Side-chain replacements in a minibinder for a PepSY domain-containing protein

The target is a PepSY domain-containing protein from Acidobacterium capsulatum.

Target sequence: MKIQFNTLATASLALALAAGVSYAQEVHIPFSQLPPAVQQAVQQQKSHGATVRGYVSDRENGRTEYEVETIRHGMTRDISIDAAGHVLEVEQQVPLSQVPAAAKAAIQKGAAGGHLIRVEKVTSSMSSEVAYEAGIRAHGRYHEVRVHPDGSPAPESD

Starting binder sequence: METPAERFRKKIQRLADKIQEMVENGSSEDEEEEVEDEIEELEEELEQMRENGETRGVNVRKVKRMFRRYRRWRAFRRKLRR

Predicted complex (target, then binder):
């Protein structure tokens, strides 16, 4: 199929969109569309007092991951889970007072000249590494600082 | 010459700055819809870049997280307006 002609290029784009959900776009889904193992994980979060804000499926490289978005006592907790119910990553909003001292110092240094928006503790089943990620606004620019508990830089892995 | 990834990252940075401004200082329904439209365009651009092998240097997980958080925030604001 040649998609370089004006009409064929338009049709090819429409066919790509019609052929399936864009891999770049997450799909909001109801609880009933979650795999049973993920449904169990959601019920566990609710039994500990979390309010679920939504469920998202995300298709990447032929695999589907699920995001369960919760809030408890004003703090968000976003959980990435595979179809078998294995937790892949947790992003837990935390107050700065719960951040290890060295990481807190690095975050505060990164926020100099601006203000701190939020801090999240990031844990991953694929790594023994814990990270603290801070959203910062300074001079009209939003940026993030990510550090290990010892305060050393922890850039997001690829 | 600017690569597709560099151009995309600049668009993402400008969007992140705009979203944070809206969160802190308020926004109209029209401004919120404009951001949603831009997100949809960026999602299509990202899909095309992946098809062309041009996503090296783009943190796709972080970009999708930003879009997800924006949509969640907007959904709550729209509930509050009712």
């Amino acid at each position: 199929m040649k998609i370089q002609f004006n009409t064929l290029a338009t049709a090819s784009l429409a066919l790509a969109l019609a052929a399936g959900v864009s891999y770049a776009q997450e799909v909001h889904i109801p609880f009933s569309q979650l795999p049973p193992a993920v449904q169990q994980a959601v019920q566990q979060q609710k039994s500990h007092g979390a309010t679920v804000r939504g469920y998202v499926s995300d298709r990447e490289n032929g695999r589907t991951e699920y995001e369960v978005e919760t809030i408890r006592h004003g703090m968000t907790r976003d959980i990435s889970i595979d179809a078998a119910g294995h937790v892949l990553e947790v992003e837990q909003q935390v107050p700065l007072s719960q951040v290890p001292a060295a990481a807190k110092a690095a975050i505060q240094k990164g926020a100099a000249g601006g203000h701190l928006i939020r801090v999240e503790k990031v844990t991953s089943s694929m790594s023994s590494e814990v990270a603290y990620e801070a959203g910062i606004r300074a001079h009209g620019r939003y940026h993030e600082v990510r550090v290990h508990p010892d305060g050393s830089p922890a850039p997001e892995s690829d | 010459m600017e690569t597709p990834a560099e151009r995309f990252r600049k668009k993402i940075q400008r969007l992140a700055d705009k979203i944070q401004e809206m969160v802190e200082n308020g926004s109209s329904e029209d401004e919120e819809e404009e951001v949603e439209d831009e997100i949809e365009e960026l999602e299509e651009e990202l899909e095309q870049m992946r098809e062309n092998g041009e996503t090296r240097g783009v943190n796709v997980r972080k970009v999708k997280r930003m879009f997800r958080r924006y949509r969640r925030w907007r959904a709550f604001r729209r509930k509050l307006r009712r």

All structures and outcomes here are computed, with no measured affinities behind them.

Q: In the binder's first helix, Gln20 rests against target Ile117 and Tyr142. What does p.Gln20Tyr do?

A: It ranks better and becomes the best design so far. The binder shifts, and Tyr20 keeps both contacts while hydrogen bonding to target Arg118. An aromatic ring probably covers this hydrophobic patch more fully, outweighing polar contacts lost elsewhere.

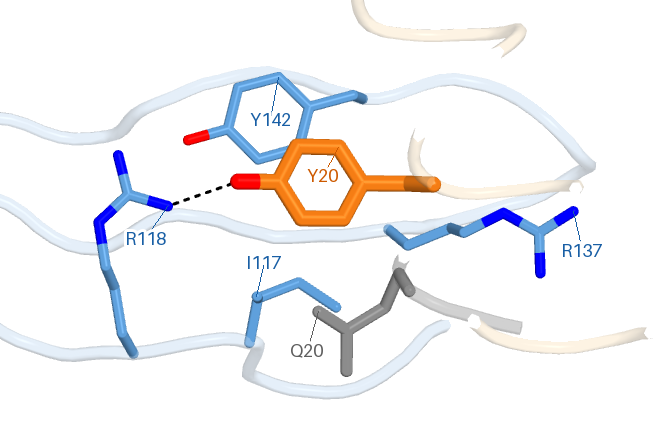
The p.Gln20Tyr site with target Ile117, Arg118, Arg137 and Tyr142; in close-ups the old side chain is gray, the new one orange and target residues blue. Dashes in these pictures mark polar contacts in a single prediction; a bond that most other predictions lack is treated as absent in the text.

Q: Binder Arg65, in the third helix, forms salt bridges with target Glu67 and Glu91. How does p.Arg65Asn fare?

A: The variant is inferior by the score and is dropped. Asn65 offers only a hydrogen bond to target Glu91. A short, neutral amide probably lacks the reach and charge this acidic surface favors.

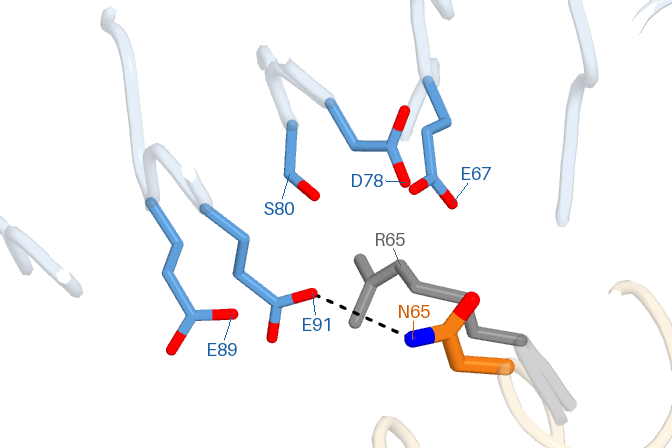
The p.Arg65Asn site with target Glu67, Asp78, Ser80, Glu89 and Glu91.

Q: Further along that helix, binder Arg71 grazes target Gln25. What follows from p.Arg71His?

A: The replacement is predicted to be tolerated but brings no gain, so it is not kept. The pose shifts, and His71 just brushes target Ser22. Neither side chain seems to contribute much.

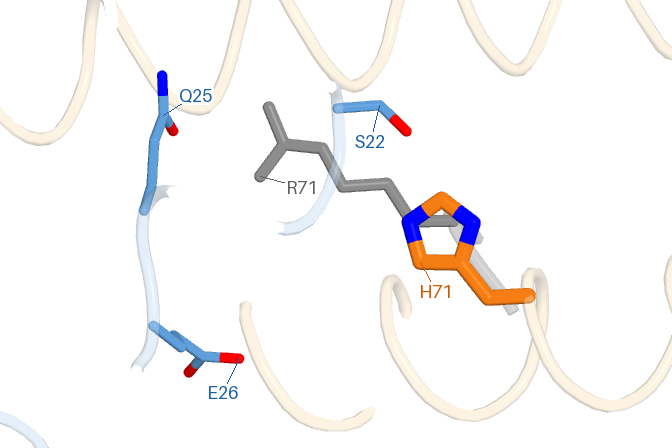
The p.Arg71His site with target Ser22, Gln25 and Glu26.

Q: Binder Arg72, also in the third helix, bridges to target Glu69 and lies against target Arg53 despite their like charges. What happens with p.Arg72Trp?

A: The ranking is about the same, and Arg72 stays. In a shifted pose, Trp72 contacts target Leu13, Arg53, Gly54 and Glu69. Broader packing and relief from charge repulsion may make up for the lost salt bridge.

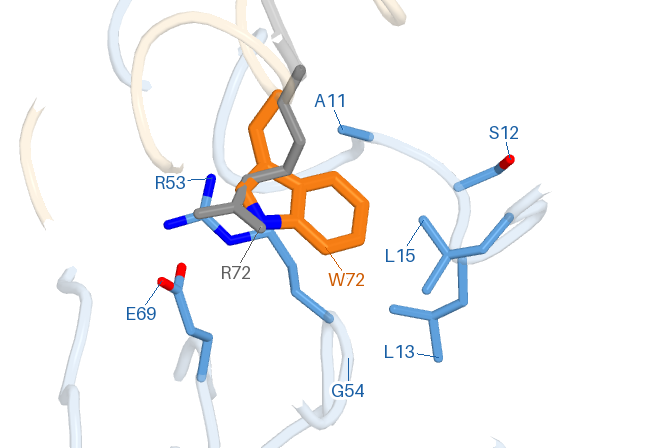
The p.Arg72Trp site with target Leu13, Arg53, Gly54 and Glu69.

Q: Next door, binder Trp73 leans on target Leu15. How does p.Trp73Gln compare?

A: It comes out level with the best design so far and is set aside. Gln73 has no lasting target contact, while binder Arg50 and Arg61 find new salt bridges as the pose moves. The hydrophobic contact may be minor, or those gains may offset its loss.

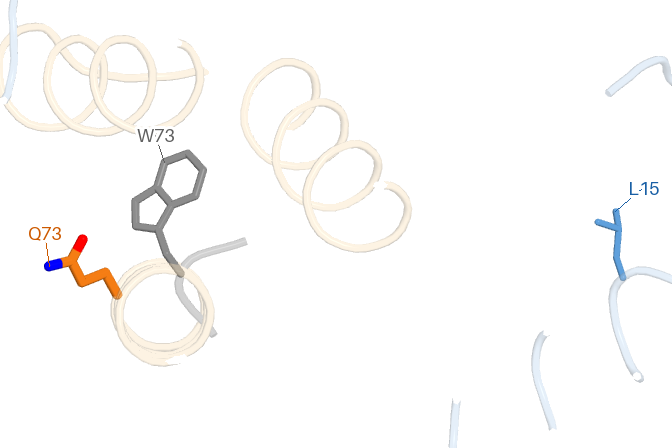
The p.Trp73Gln site with target Leu15.

Q: This trial returns to binder Arg72, which touches target Arg53 and pairs with target Glu69. What is the effect of p.Arg72Glu?

A: It is predicted to destabilize the complex and is discarded. The binder shifts, and Glu72 sits near the like charge of target Glu69 without pairing with Arg53. Repulsion and lost packing are the likely costs.

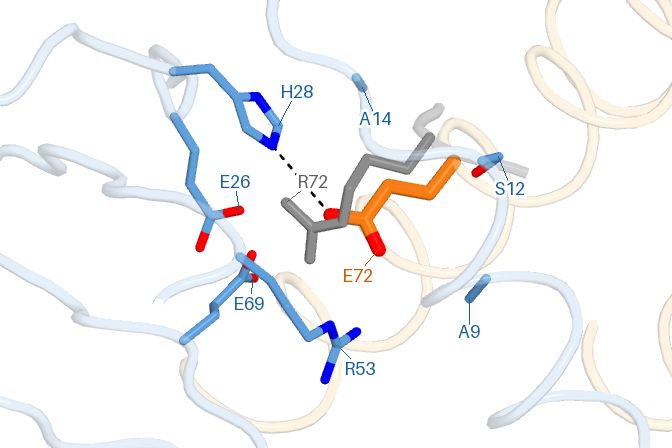
The p.Arg72Glu site with target Glu26, His28, Arg53 and Glu69.

Q: Near the end of the third helix, binder Arg78 has no consistent target contact. What comes of p.Arg78Lys?

A: The score hardly moves, and Arg78 is retained. Lys78 is equally unengaged, and exchanging positive side chains outside the interface would be expected to matter little.

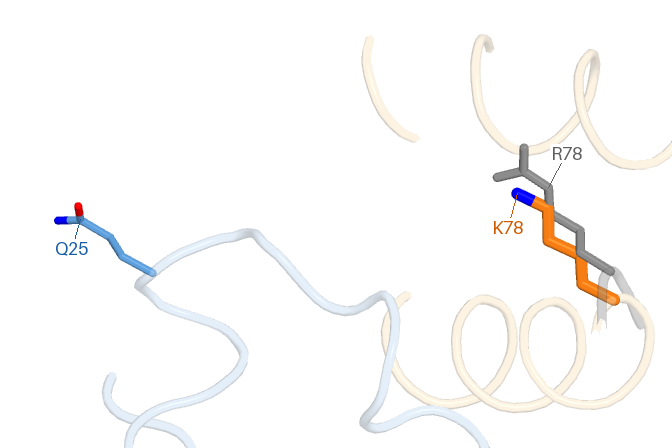
The p.Arg78Lys site with target Gln25.

Q: Binder Met66, in the third helix, makes no lasting contact with the target. How does p.Met66Arg rank?

A: It is superior by the score and joins Tyr20 in the best design so far. Arg66 forms salt bridges with target Glu91, Glu120 and Glu133. The gain probably comes from placing a long, positive side chain within reach of acidic groups that methionine could not pair with.

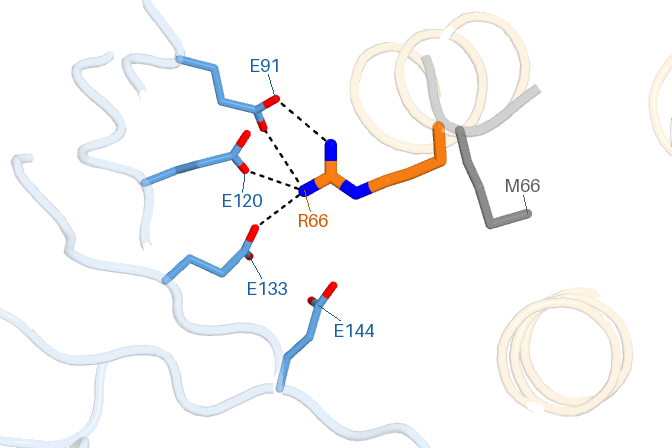
The p.Met66Arg site with target Glu91, Glu120, Glu133 and Glu144.

Q: On the same helix, binder Lys64 forms a salt bridge with target Asp58. What does p.Lys64Phe bring?

A: The predicted effect is neutral, and Lys64 remains. Phe64 settles against target Gln25 and Glu26, apparently trading a charge pair for packing of similar worth.

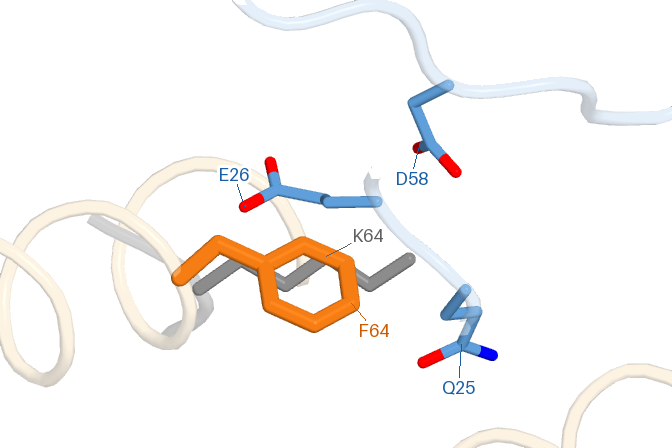
The p.Lys64Phe site with target Gln25, Glu26 and Asp58.

Q: In the first helix, binder Asp17 lies against target Arg141, forms a salt bridge with it and hydrogen bonds to the backbone of target Tyr142. What happens with p.Asp17Phe?

A: It is predicted to be severely damaging and is rejected. The variant cannot be placed on the target with confidence, so its contacts are unknown. A bulky, nonpolar ring can supply neither the charge nor the side-chain hydrogen bond, which plausibly explains the result.

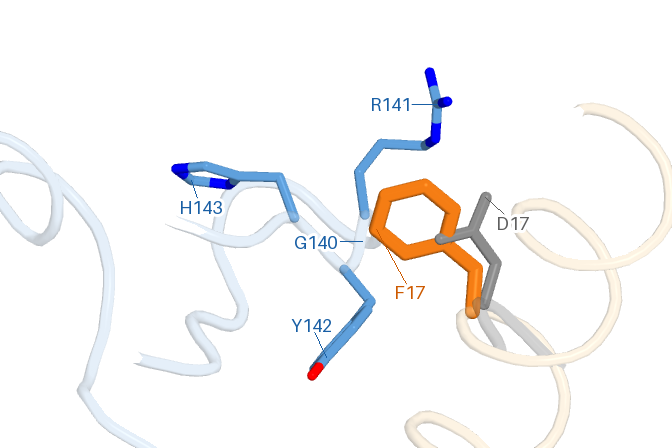
The p.Asp17Phe variant laid onto the earlier design's pose, with target Gly140, Arg141, Tyr142 and His143.

Q: Binder Arg69, in the third helix, pairs with target Glu91 and Glu120 while touching the positively charged target Arg118. How does p.Arg69Asn perform?

A: This variant ranks worse, so Arg69 stays. Asn69 makes only glancing contact with target Arg53. The lost salt bridges evidently matter more than any repulsion from Arg118.

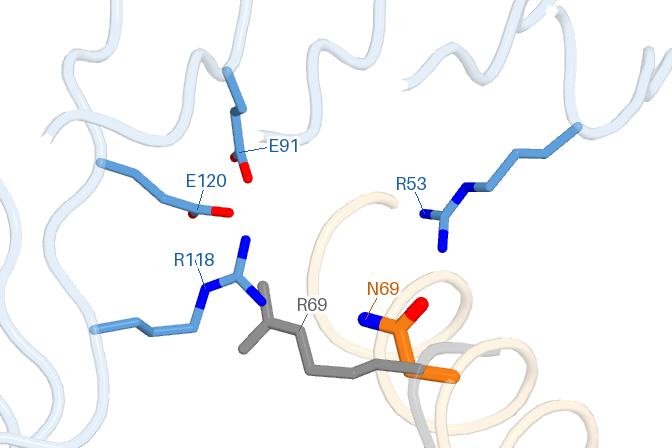
The p.Arg69Asn site with target Arg53, Glu91, Arg118 and Glu120.

Q: In the second helix, binder Glu43 sits near the like charge of target Glu26. What is the result of p.Glu43Ala?

A: It is predicted to be tolerated, without benefit, and is not adopted. Ala43 makes no regular target contact. The repulsion it removes was probably weak.

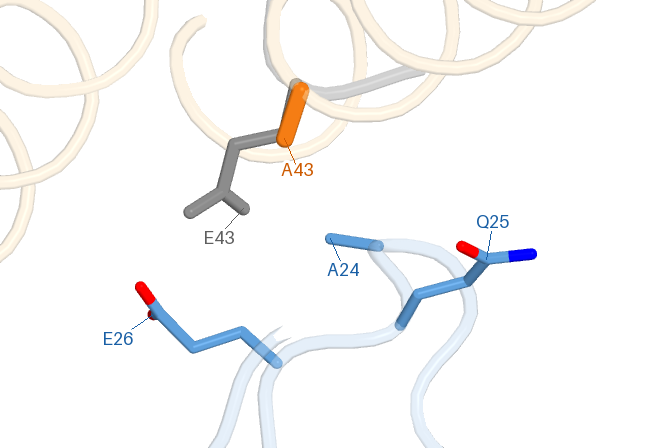
The p.Glu43Ala site with target Ala24, Gln25 and Glu26.

Q: Binder Asp17 pairs with target Arg141 and bonds to the backbone of target Tyr142. How does p.Asp17Gln compare?

A: It is far inferior by the score, and Asp17 is kept. Gln17 still touches both residues and hydrogen bonds to the backbone of target Gly140 and Tyr142, but the salt bridge is gone. Binder Tyr20, Glu21 and Glu24 also lose polar contacts with target Arg137 or His115. Together with the phenylalanine result, this suggests that aspartate's negative charge, and perhaps its short length, holds the first helix in place.

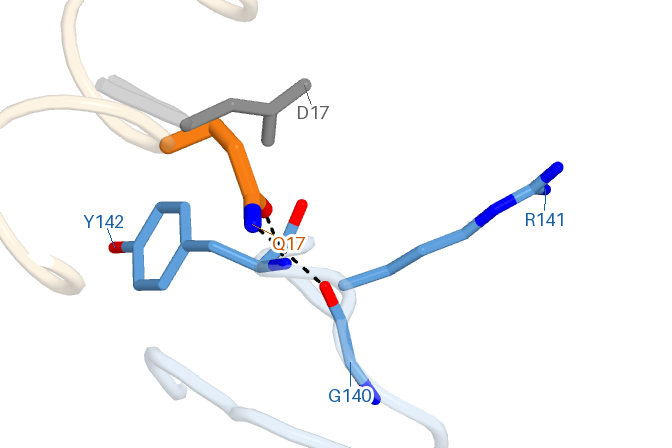
The p.Asp17Gln site with target Gly140, Arg141 and Tyr142.

Q: Binder Arg72 still rests on target Arg53 and bridges to target Glu69. What does p.Arg72Ser do?

A: The variant ranks worse and is left behind. Ser72 scarcely reaches target Arg53 and loses the bridge. Since tryptophan holds level while glutamate and serine fall short, this position seems to need a large side chain that can lie against Arg53, with positive charge optional.

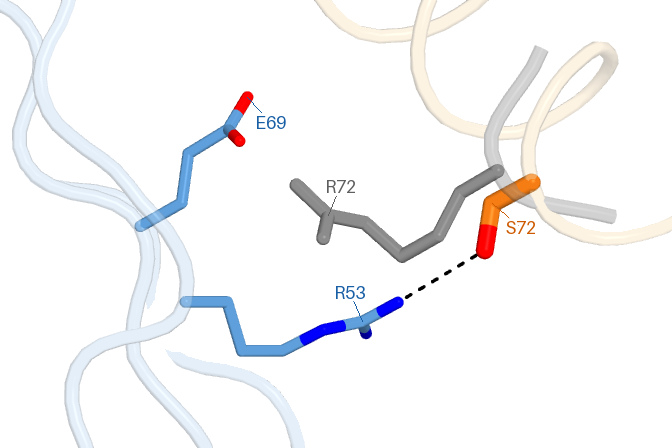
The p.Arg72Ser site with target Arg53 and Glu69.

Q: Binder Arg65 now pairs with target Glu67 and Glu89, hydrogen bonds to target Ser80 and touches target Asp78 and Glu91. What follows from p.Arg65Ala?

A: It is predicted to destabilize the complex greatly and is not carried forward. Ala65 loses these contacts, and neighboring binder Arg66 loses its salt bridges to target Glu91, Glu120 and Glu133. As with asparagine, length and charge are missing, and Arg65 may also help position its neighbor.

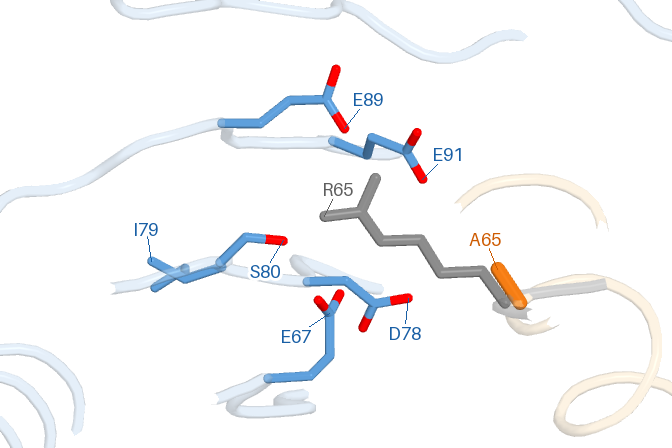
The p.Arg65Ala site with target Glu67, Asp78, Ser80, Glu89 and Glu91.

Q: In the first helix, binder Gln13 hydrogen bonds to the backbone of target Tyr142. How does p.Gln13Ala fare?

A: The ranking is essentially unchanged, and Gln13 stays. Ala13 has no persistent target contact. The bond appears dispensable, perhaps because binder Asp17 also holds that stretch of backbone.

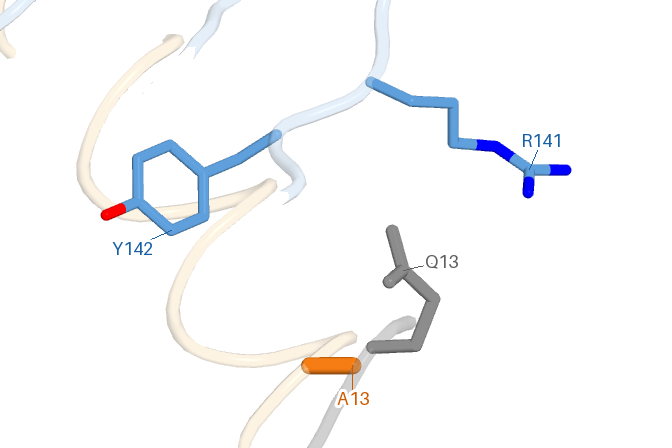
The p.Gln13Ala site with target Arg141 and Tyr142.

The best design overall is p.Gln20Tyr + p.Met66Arg. It ranks far better than the starting binder, and its interface is predicted with confidence.

Final binder sequence: METPAERFRKKIQRLADKIYEMVENGSSEDEEEEVEDEIEELEEELEQMRENGETRGVNVRKVKRRFRRYRRWRAFRRKLRR

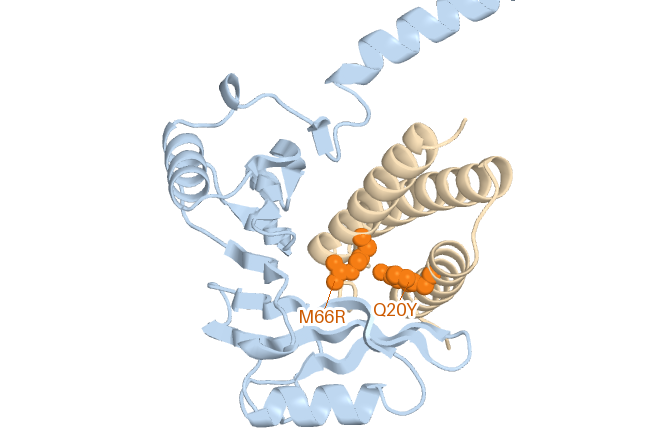
The whole final complex, with the target pale blue, the binder pale orange and the side chains that differ from the start as orange spheres.

The predictions favor a binder that matches two different surfaces of this target. Against the basic and hydrophobic region, the binder's first helix does best with aspartate at 17, facing target Arg141 and the Tyr142 backbone, and tyrosine at 20, covering target Ile117 and Tyr142. Binder Glu21 and Glu24 add salt bridges to target Arg137, though neither was tested by replacement.

Against the target's acidic strands, the predictions favor long, positive side chains on the third helix. Binder Arg65 serves target Glu67 and Glu89, Arg66 serves target Glu91, Glu120 and Glu133, and Arg69 serves target Glu91 and Glu120. Binder position 72 calls for bulk beside target Arg53 and Glu69, supplied about equally well by arginine or tryptophan.

The changes to avoid, by these predictions, are removing the negative charge at binder position 17, putting short neutral residues at 65 or 69, and placing a small or acidic residue at 72. Binder positions 13, 43, 64, 71, 73 and 78 each accept the replacement tried, with no predicted gain.